# Mutating a minibinder against a Treponema pyrophosphokinase

Target, Treponema 2-amino-4-hydroxy-6-hydroxymethyldihydropteridine pyrophosphokinase: MAGEFVVLGLGSNRKNDGLDCVGLLGEAVRELSPSFSRFCCSSIYRTKPMYVEAQDDFFNMAMCGVLRERWEPLRFLGEIHRIEALLGRNRAAEIRNGPRSLDIDIEYFGGMKISEPDLTVPHPRVHERAFVLVPACEALSAFGGQDALIEEYSTFLGRIGACGVEKFMDSRDFQNLRARV

Starting 93-residue minibinder: MSKEEKLEKAMDKVDEKLEEIQNKPNASEEEIDEFFDLLEEVVEMADEENKEEVKEFTKDYISSMLGYVQKHHSMEDLEDKQKKGDKIYKKLQ

Co-folded model of the target and the binder:
Amino acid sequence: MAGEFVVLGLGSNRKNDGLDCVGLLGEAVRELSPSFSRFCCSSIYRTKPMYVEAQDDFFNMAMCGVLRERWEPLRFLGEIHRIEALLGRNRAAEIRNGPRSLDIDIEYFGGMKISEPDLTVPHPRVHERAFVLVPACEALSAFGGQDALIEEYSTFLGRIGACGVEKFMDSRDFQNLRARV
Amino acid sequence: MSKEEKLEKAMDKVDEKLEEIQNKPNASEEEIDEFFDLLEEVVEMADEENKEEVKEFTKDYISSMLGYVQKHHSMEDLEDKQKKGDKIYKKLQ
């Protein structure tokens, strides 16, 4: 039974476990991909920090597609949290939890409006976030058939602009990176 | 308690606060500011022997908190916390 169409925002702003941010995003896509019957990824985009010595670049991308089976949204959020924990923590020391390096957000889930303490979909701030909207529009365009959502996101993006969100790695290069063993 | 033990306990408090915040989508600005206050306590313990360790810890935990803020707060809040993190990190220069 086919599942819902979803849009995910993925982000990373620190290295983990020998992987840079792009590598972490690649592993996240690999962990997510079994949940999808068909998906597309955007390019990787970069936003430079205001304070380069204290902070790392933000790297953002989008992944969108059709889930292989029907998921309850909170159950899918649970899978996202598992992946975030799996990939986003490097410290094996028993005395600390360690900082997280990977964020995955549900931006859109089958047209549902979800308002739970742990999950709000559509994401309440998507309309103001160029670092989400730019890659999302790209992924949606590549997937095809999502004209209404593309129009909505493009309208938001037109209001706020894309200043500071720069393509870092083209989607084809990112796909090639993910295909390596 | 030794100086090293005091530092480790302060670092543990920062780590515990970060974990508490990151396990929910709706931490308040006050809770986030408490994280930065705890981090500042770690920075105050820096000396010539531990300075590089404290710098690495501070940058790592700032970056992780800013990821949370980017995910769950406004762009205005993100800019504010980026500035706060920078002020704290500059004390290590």

The site consisted mostly of loops. Binder helix 1 lay along the target's arginine-rich stretch from Arg89 to Arg100, while helices 3 and 4 met target Met50 to Phe58, Asp103, Asp105 and Phe131. All structures and binding effects here were computed, not measured. Throughout, mutated residues are the binder's and their contact partners are the target's.

## Variant 1

Pro25Ala, Leu66Lys and Tyr89Gly replaced residues resting on target Asp118, Gln55 and the Glu53–Ala54 pair, respectively. Predicted recognition of the target was poorer, so the starting design remained the current lead.

Ala25 gained a backbone hydrogen bond to Pro117, but Lys66 only grazed Gln55 and Gly89 made no lasting contact. Lost packing probably outweighed the new bond.

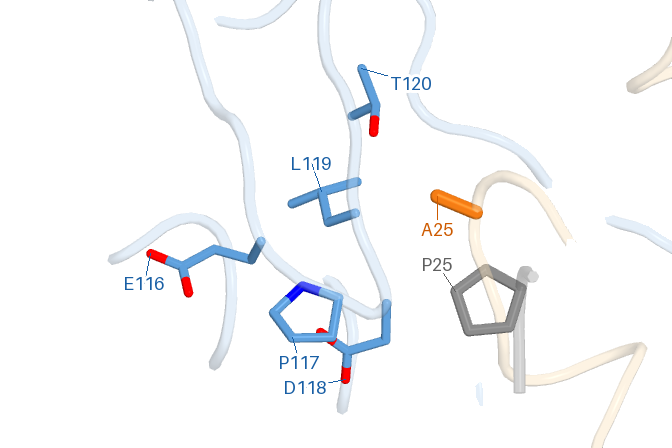
Pro25Ala near target Pro117 and Asp118, with the old side chain gray, the new orange and target residues blue. These views use one predicted model apiece and draw its polar contacts as dashes; the text follows the consensus of the predictions, so the two can differ.

## Variant 2

Asp15Gln changed a residue hydrogen-bonded to target Asn97 and Gly98, and Gln22Trp one bonded to Arg100. The predicted result for binding was a loss relative to the current lead.

Gln15 kept only its bond to the Asn97 backbone, while Trp22 lay against Arg100 and Asp103 without hydrogen bonding. Added bulk apparently could not replace the polar contacts.

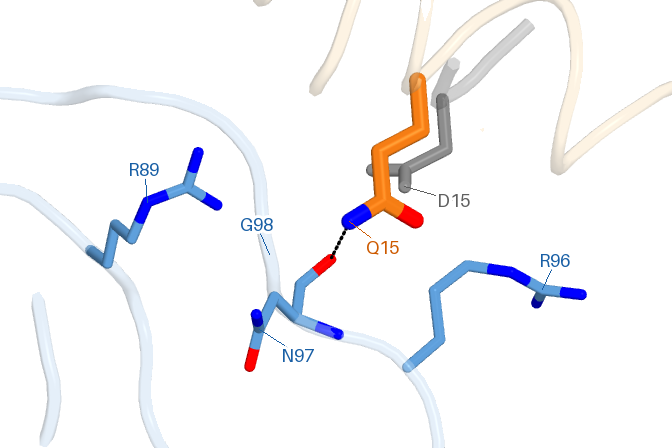
Asp15Gln beside target Arg96, Asn97 and Gly98.

## Variant 3

Glu19Gln and Asp60Arg replaced acids paired with target arginines, the first with Arg89 and Arg100, the second with Arg14. Tyr61Lys replaced a ring lying on Gly98 and Pro99. Predicted binding strength shrank sharply.

The binder could not be placed reliably. Making it more positive opposite an arginine-rich surface plausibly caused repulsion.

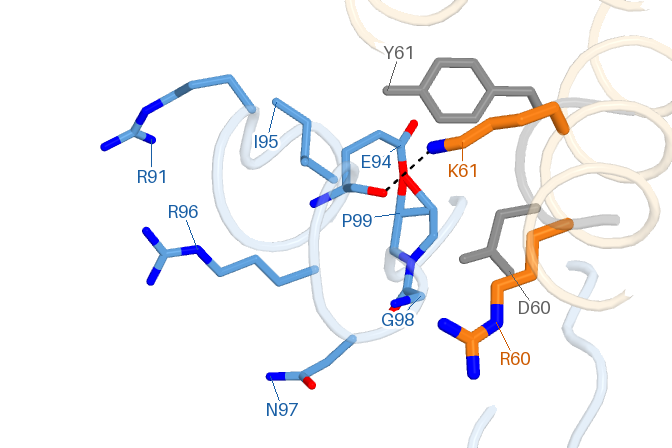
Asp60Arg and Tyr61Lys with target Arg96, Gly98 and Pro99.

## Variant 4

Ser63Thr altered a contact with target Asn13 and Arg14, Leu78Tyr one with Phe58, and Lys83Pro one with Tyr51. Modelled binding moved upward, and this variant became the current lead.

Thr63 nestled against Asn13, Gln55 and Asp56, hydrogen-bonding to the Asp56 backbone. Tyr78 kept Phe58 and added a bond to Gln55, while Pro83 stayed on Tyr51. A closer fit around Gln55 probably helped, though no mutation was tested alone.

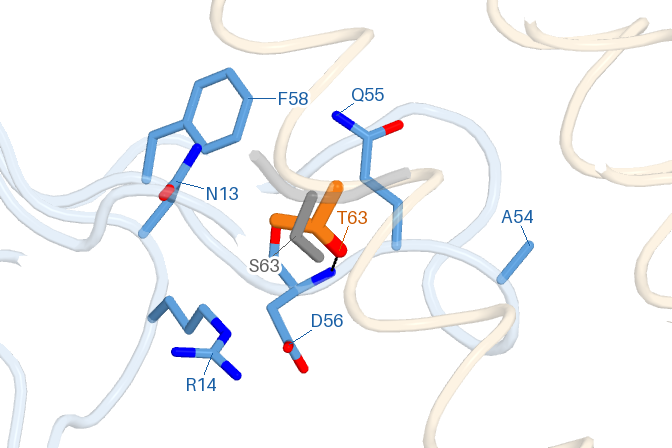
Ser63Thr beside target Asn13, Gln55 and Asp56.

## Variant 5

Lys71Tyr replaced a lysine salt-bridged to target Asp103 and Asp105, and His73Tyr a residue whose backbone bonded to Arg129. This binder was predicted to stick worse than the current lead.

Tyr71 hydrogen-bonded to Asn60 and still touched both aspartates, while Tyr73 only brushed Arg125 and Arg129. Depriving the acidic pair of its positive partner was the likely cost.

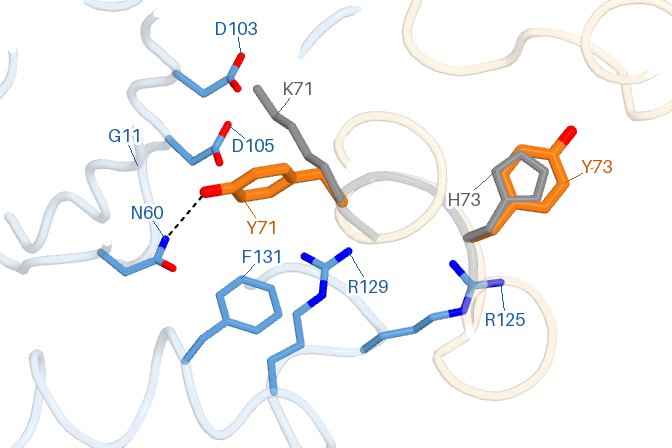
Lys71Tyr and His73Tyr with target Asp103, Asp105 and Arg129.

## Variant 6

Thr63Gln changed the residue set against target Asn13, Gln55 and Asp56, and Val69Leu one without a stable contact. Recognition of the target was predicted to be poorer.

Gln63 kept those partners and added Arg14, and Leu69 grazed Arg129. However, binder Lys59 lost its bond to the Glu53 backbone, suggesting that a larger side chain disturbed nearby contacts.

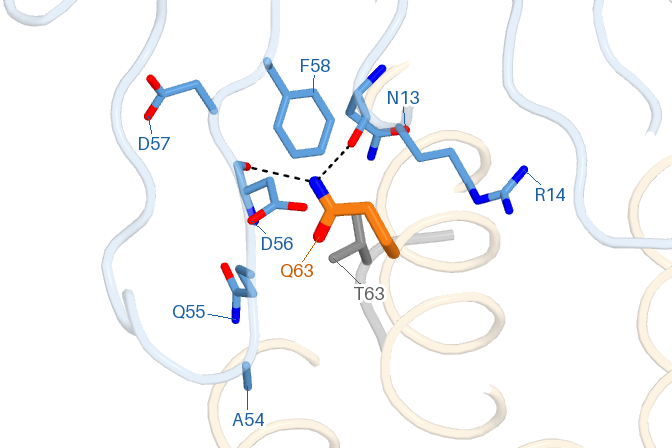
Thr63Gln near target Asn13, Arg14 and Asp56.

## Variant 7

Lys71Asn altered the partner of target Asp103 and Asp105, Met75Asn that of Glu128 and Phe131, and Tyr89Ile that of Glu53 and Ala54. The computed result was a large loss of binding relative to the current lead.

Asn71 formed no salt bridges, Asn75 left Phe131, and Ile89 retained only Ala54. The smaller side chains seemingly sacrificed both charge pairing and packing.

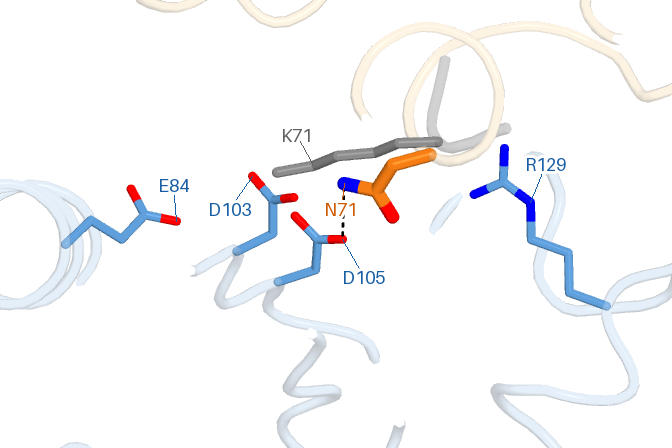
Lys71Asn with target Asp103 and Asp105.

## Variant 8

Lys59Arg replaced a lysine that bonded to the target's Glu53 backbone and paired with Asp56. Thr63Leu replaced the threonine bonded to the Asp56 backbone. Expected binding strength fell steeply.

Arg59 kept the salt bridge but moved its hydrogen bond to Ala54. Leu63, lacking a hydroxyl, left Gln55 and Asp56 for Arg14. Preserving charge was apparently insufficient without a close fit to this loop.

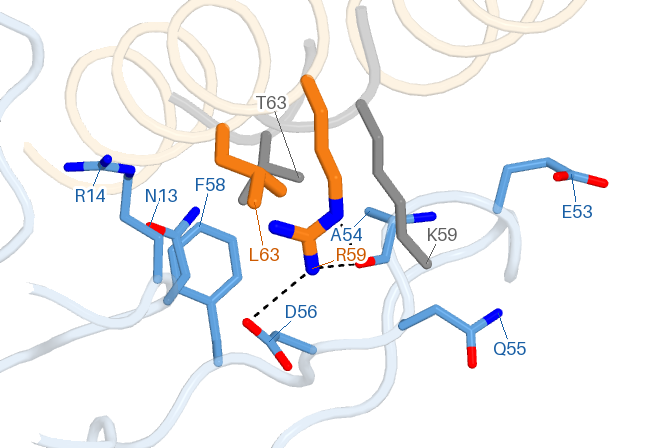
Thr63Leu and Lys59Arg with target Arg14, Ala54 and Asp56.

## Variant 9

Gln22Leu and Asn23Asp changed residues hydrogen-bonded to target Arg100, while Glu29Leu lay outside the interface. Modelled binding rose above that of the current lead, and all three mutations were carried forward.

Leu22 rested against Arg100, Asp23 formed a salt bridge with it, and Leu29 remained out of contact. Arginine offers both a hydrocarbon stem and a charged tip, which may explain why this pairing suited it.

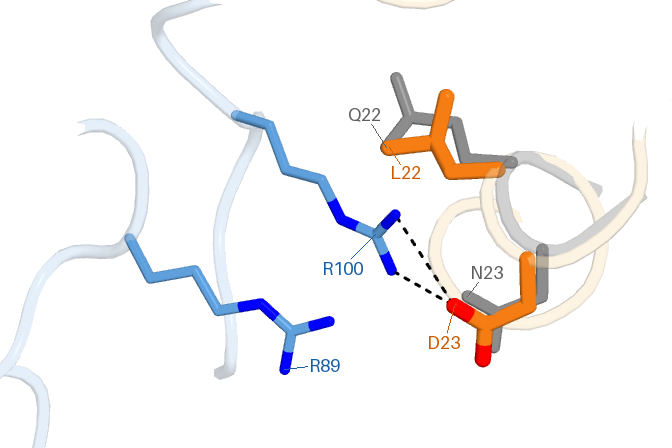
Gln22Leu and Asn23Asp beside target Arg89 and Arg100.

## Variant 10

Asp23Leu replaced the acid paired with target Arg100. Phe57Leu changed a residue grazing Arg96, and Ser74Ala one grazing Arg125 and Glu128. This binder was expected to stick far worse than the current lead.

Leu57 settled against Arg96 and Ala74 brushed Arg125, but Leu23 lost Arg100, and binder Asp15 lost its bond to the Asn97 backbone. Weaker anchoring of helix 1 was a likely cause.

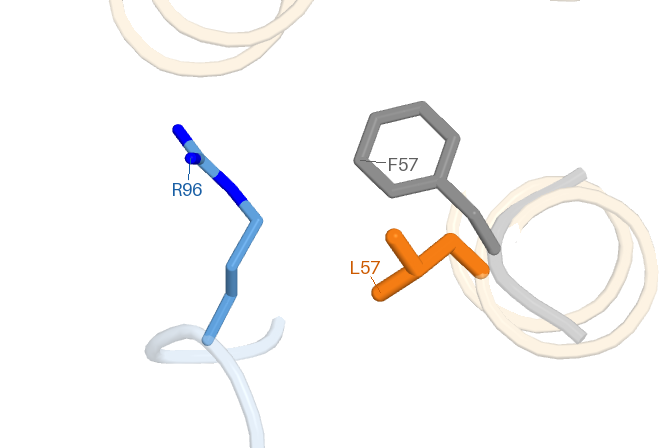
Phe57Leu beside target Arg96.

## Variant 11

Leu66Gln altered a contact with target Gln55, Lys71His the pairing with Asp103 and Asp105, and Gln82Tyr contacts with Met50 and Tyr51. Predicted recognition was much poorer.

Gln66 scarcely reached Gln55, His71 offered Asp105 a hydrogen bond in place of the salt bridges, and Tyr82 lost the bond to the Met50 backbone. Mostly neutral histidine was probably a poor substitute for lysine, though each mutation may have contributed.

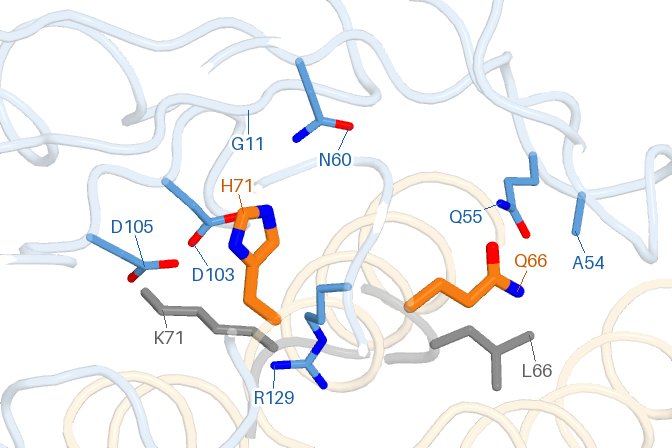
Lys71His and Leu66Gln with target Gln55, Asp103 and Asp105.

## Variant 12

Glu8Val replaced an acid paired with target Arg96, Glu19Leu one paired with Arg89 and Arg100, and Thr63Tyr the residue against Asn13, Gln55 and Asp56. The prediction was a large loss of binding against the current lead.

No dependable complex emerged. Missing salt bridges and crowding at position 63 were both plausible causes.

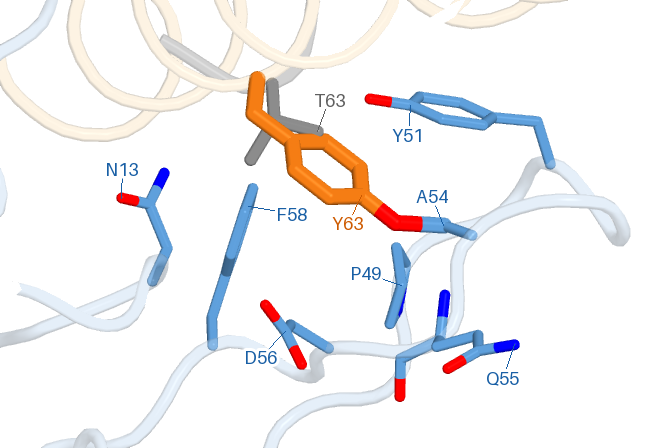
Thr63Tyr near target Asn13, Gln55 and Asp56.

## Variant 13

Asp23Asn restored the original residue opposite target Arg100, and Gln70Arg changed one lying on Phe58 and Phe131 with a backbone bond to Arg129. Predicted binding strength grew, making this variant the current lead.

Asn23 exchanged the salt bridge for a hydrogen bond. Arg70 kept the glutamine's contacts and added hydrogen bonds to Thr47 and Asn60. Its longer reach probably helped, although the mutations were not separated.

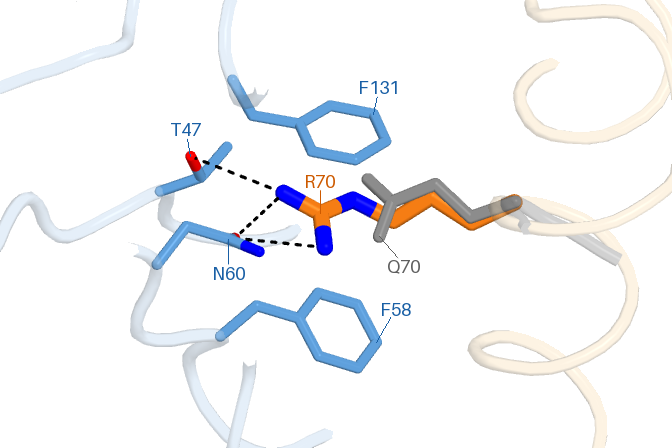
Gln70Arg among target Thr47, Phe58, Asn60 and Phe131.

## Variant 14

Asp15Val replaced a hydrogen-bonding partner of target Asn97 and Gly98, Leu66Lys a contact with Gln55, and Tyr78Ile a contact with Gln55 and Phe58. Modelled binding moved far downward.

The binder's placement was too uncertain to assign contacts. Neither valine nor isoleucine has a hydrogen-bonding side chain, so two separate patches may have loosened together.

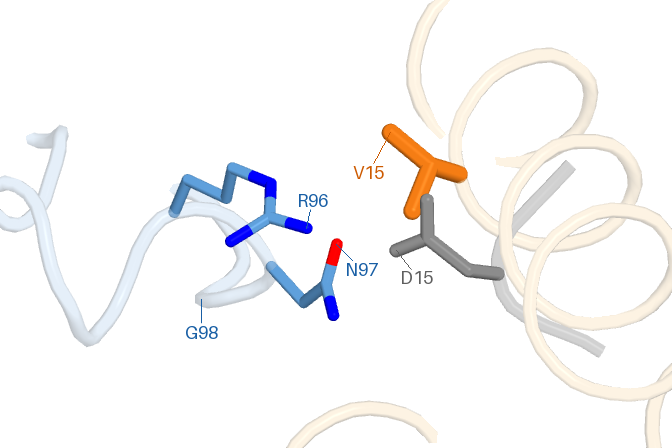
Asp15Val with target Arg96, Asn97 and Gly98.

## Variant 15

Asn23Trp and Gln82Leu replaced amides hydrogen-bonded to target Arg100 and the Met50 backbone, respectively. This binder was predicted to hold the target far less well than the current lead.

Trp23 lay against His81 instead, Leu82 only skimmed Gln55, and binder Glu19 lost its salt bridges to Arg89 and Arg100. The hydrophobic replacements apparently disrupted both polar anchors.

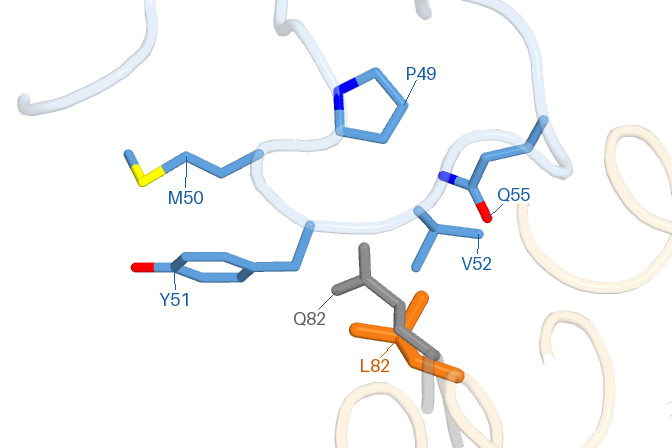
Gln82Leu near target Met50, Tyr51 and Gln55.

## Variant 16

Lys59His changed the residue spanning target Glu53 to Asp56, Ile62Met one grazing Ala54, and Tyr78His the partner of Gln55 and Phe58. Computed recognition of the target was far poorer.

His59 made only a hydrogen bond to Asp56, Met62 had no lasting contact, and His78 shifted to Met50. Binder Thr63 also lost Gln55 and Asp56, suggesting a broadly weakened hold on that loop.

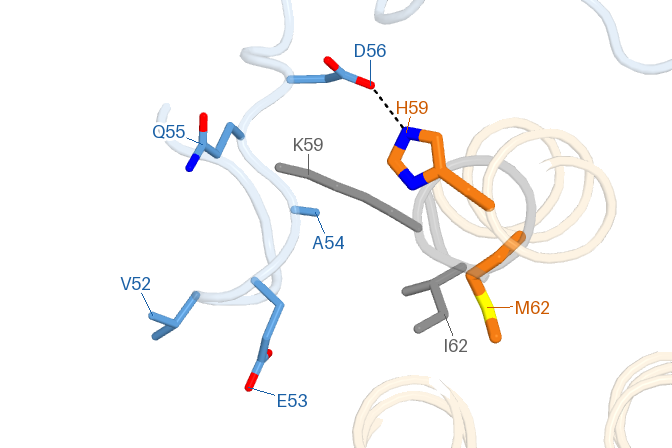
Lys59His and Ile62Met with target Glu53, Ala54 and Asp56.

## The final design and what the target favored

Variant 13 was the best design, with far better predicted binding than the start. It carried Gln22Leu, Glu29Leu, Ser63Thr, Gln70Arg, Leu78Tyr and Lys83Pro.

Final sequence: MSKEEKLEKAMDKVDEKLEEILNKPNASLEEIDEFFDLLEEVVEMADEENKEEVKEFTKDYITSMLGYVRKHHSMEDYEDKQPKGDKIYKKLQ

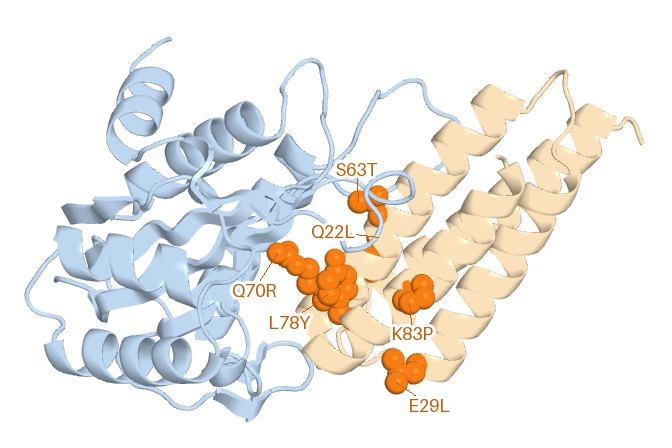
The final complex, with the target pale blue, the binder pale orange and side chains differing from the start as orange spheres.

On binder helix 1, the predictions favored acids at positions 8, 12 and 19 facing target arginines, and Asp15 bonding to target Asn97 and Gly98. Leucine at 22 and asparagine or aspartate at 23 suited target Arg100.

On helices 3 and 4, they favored binder Lys59, a compact Thr63, Leu66 and Tyr78 around target Gln55 and Asp56, with Gln82 bonding to the target's Met50 backbone. Binder Arg70 combined packing against aromatic rings with hydrogen bonding, while Lys71 supplied positive charge to target Asp103 and Asp105.

Because mutations were always combined, individual roles remained inferences. The predictions argued against removing the acids at 8, 15 and 19, neutralizing position 71, enlarging position 63 beyond threonine, or placing hydrophobic side chains at 23 and 82.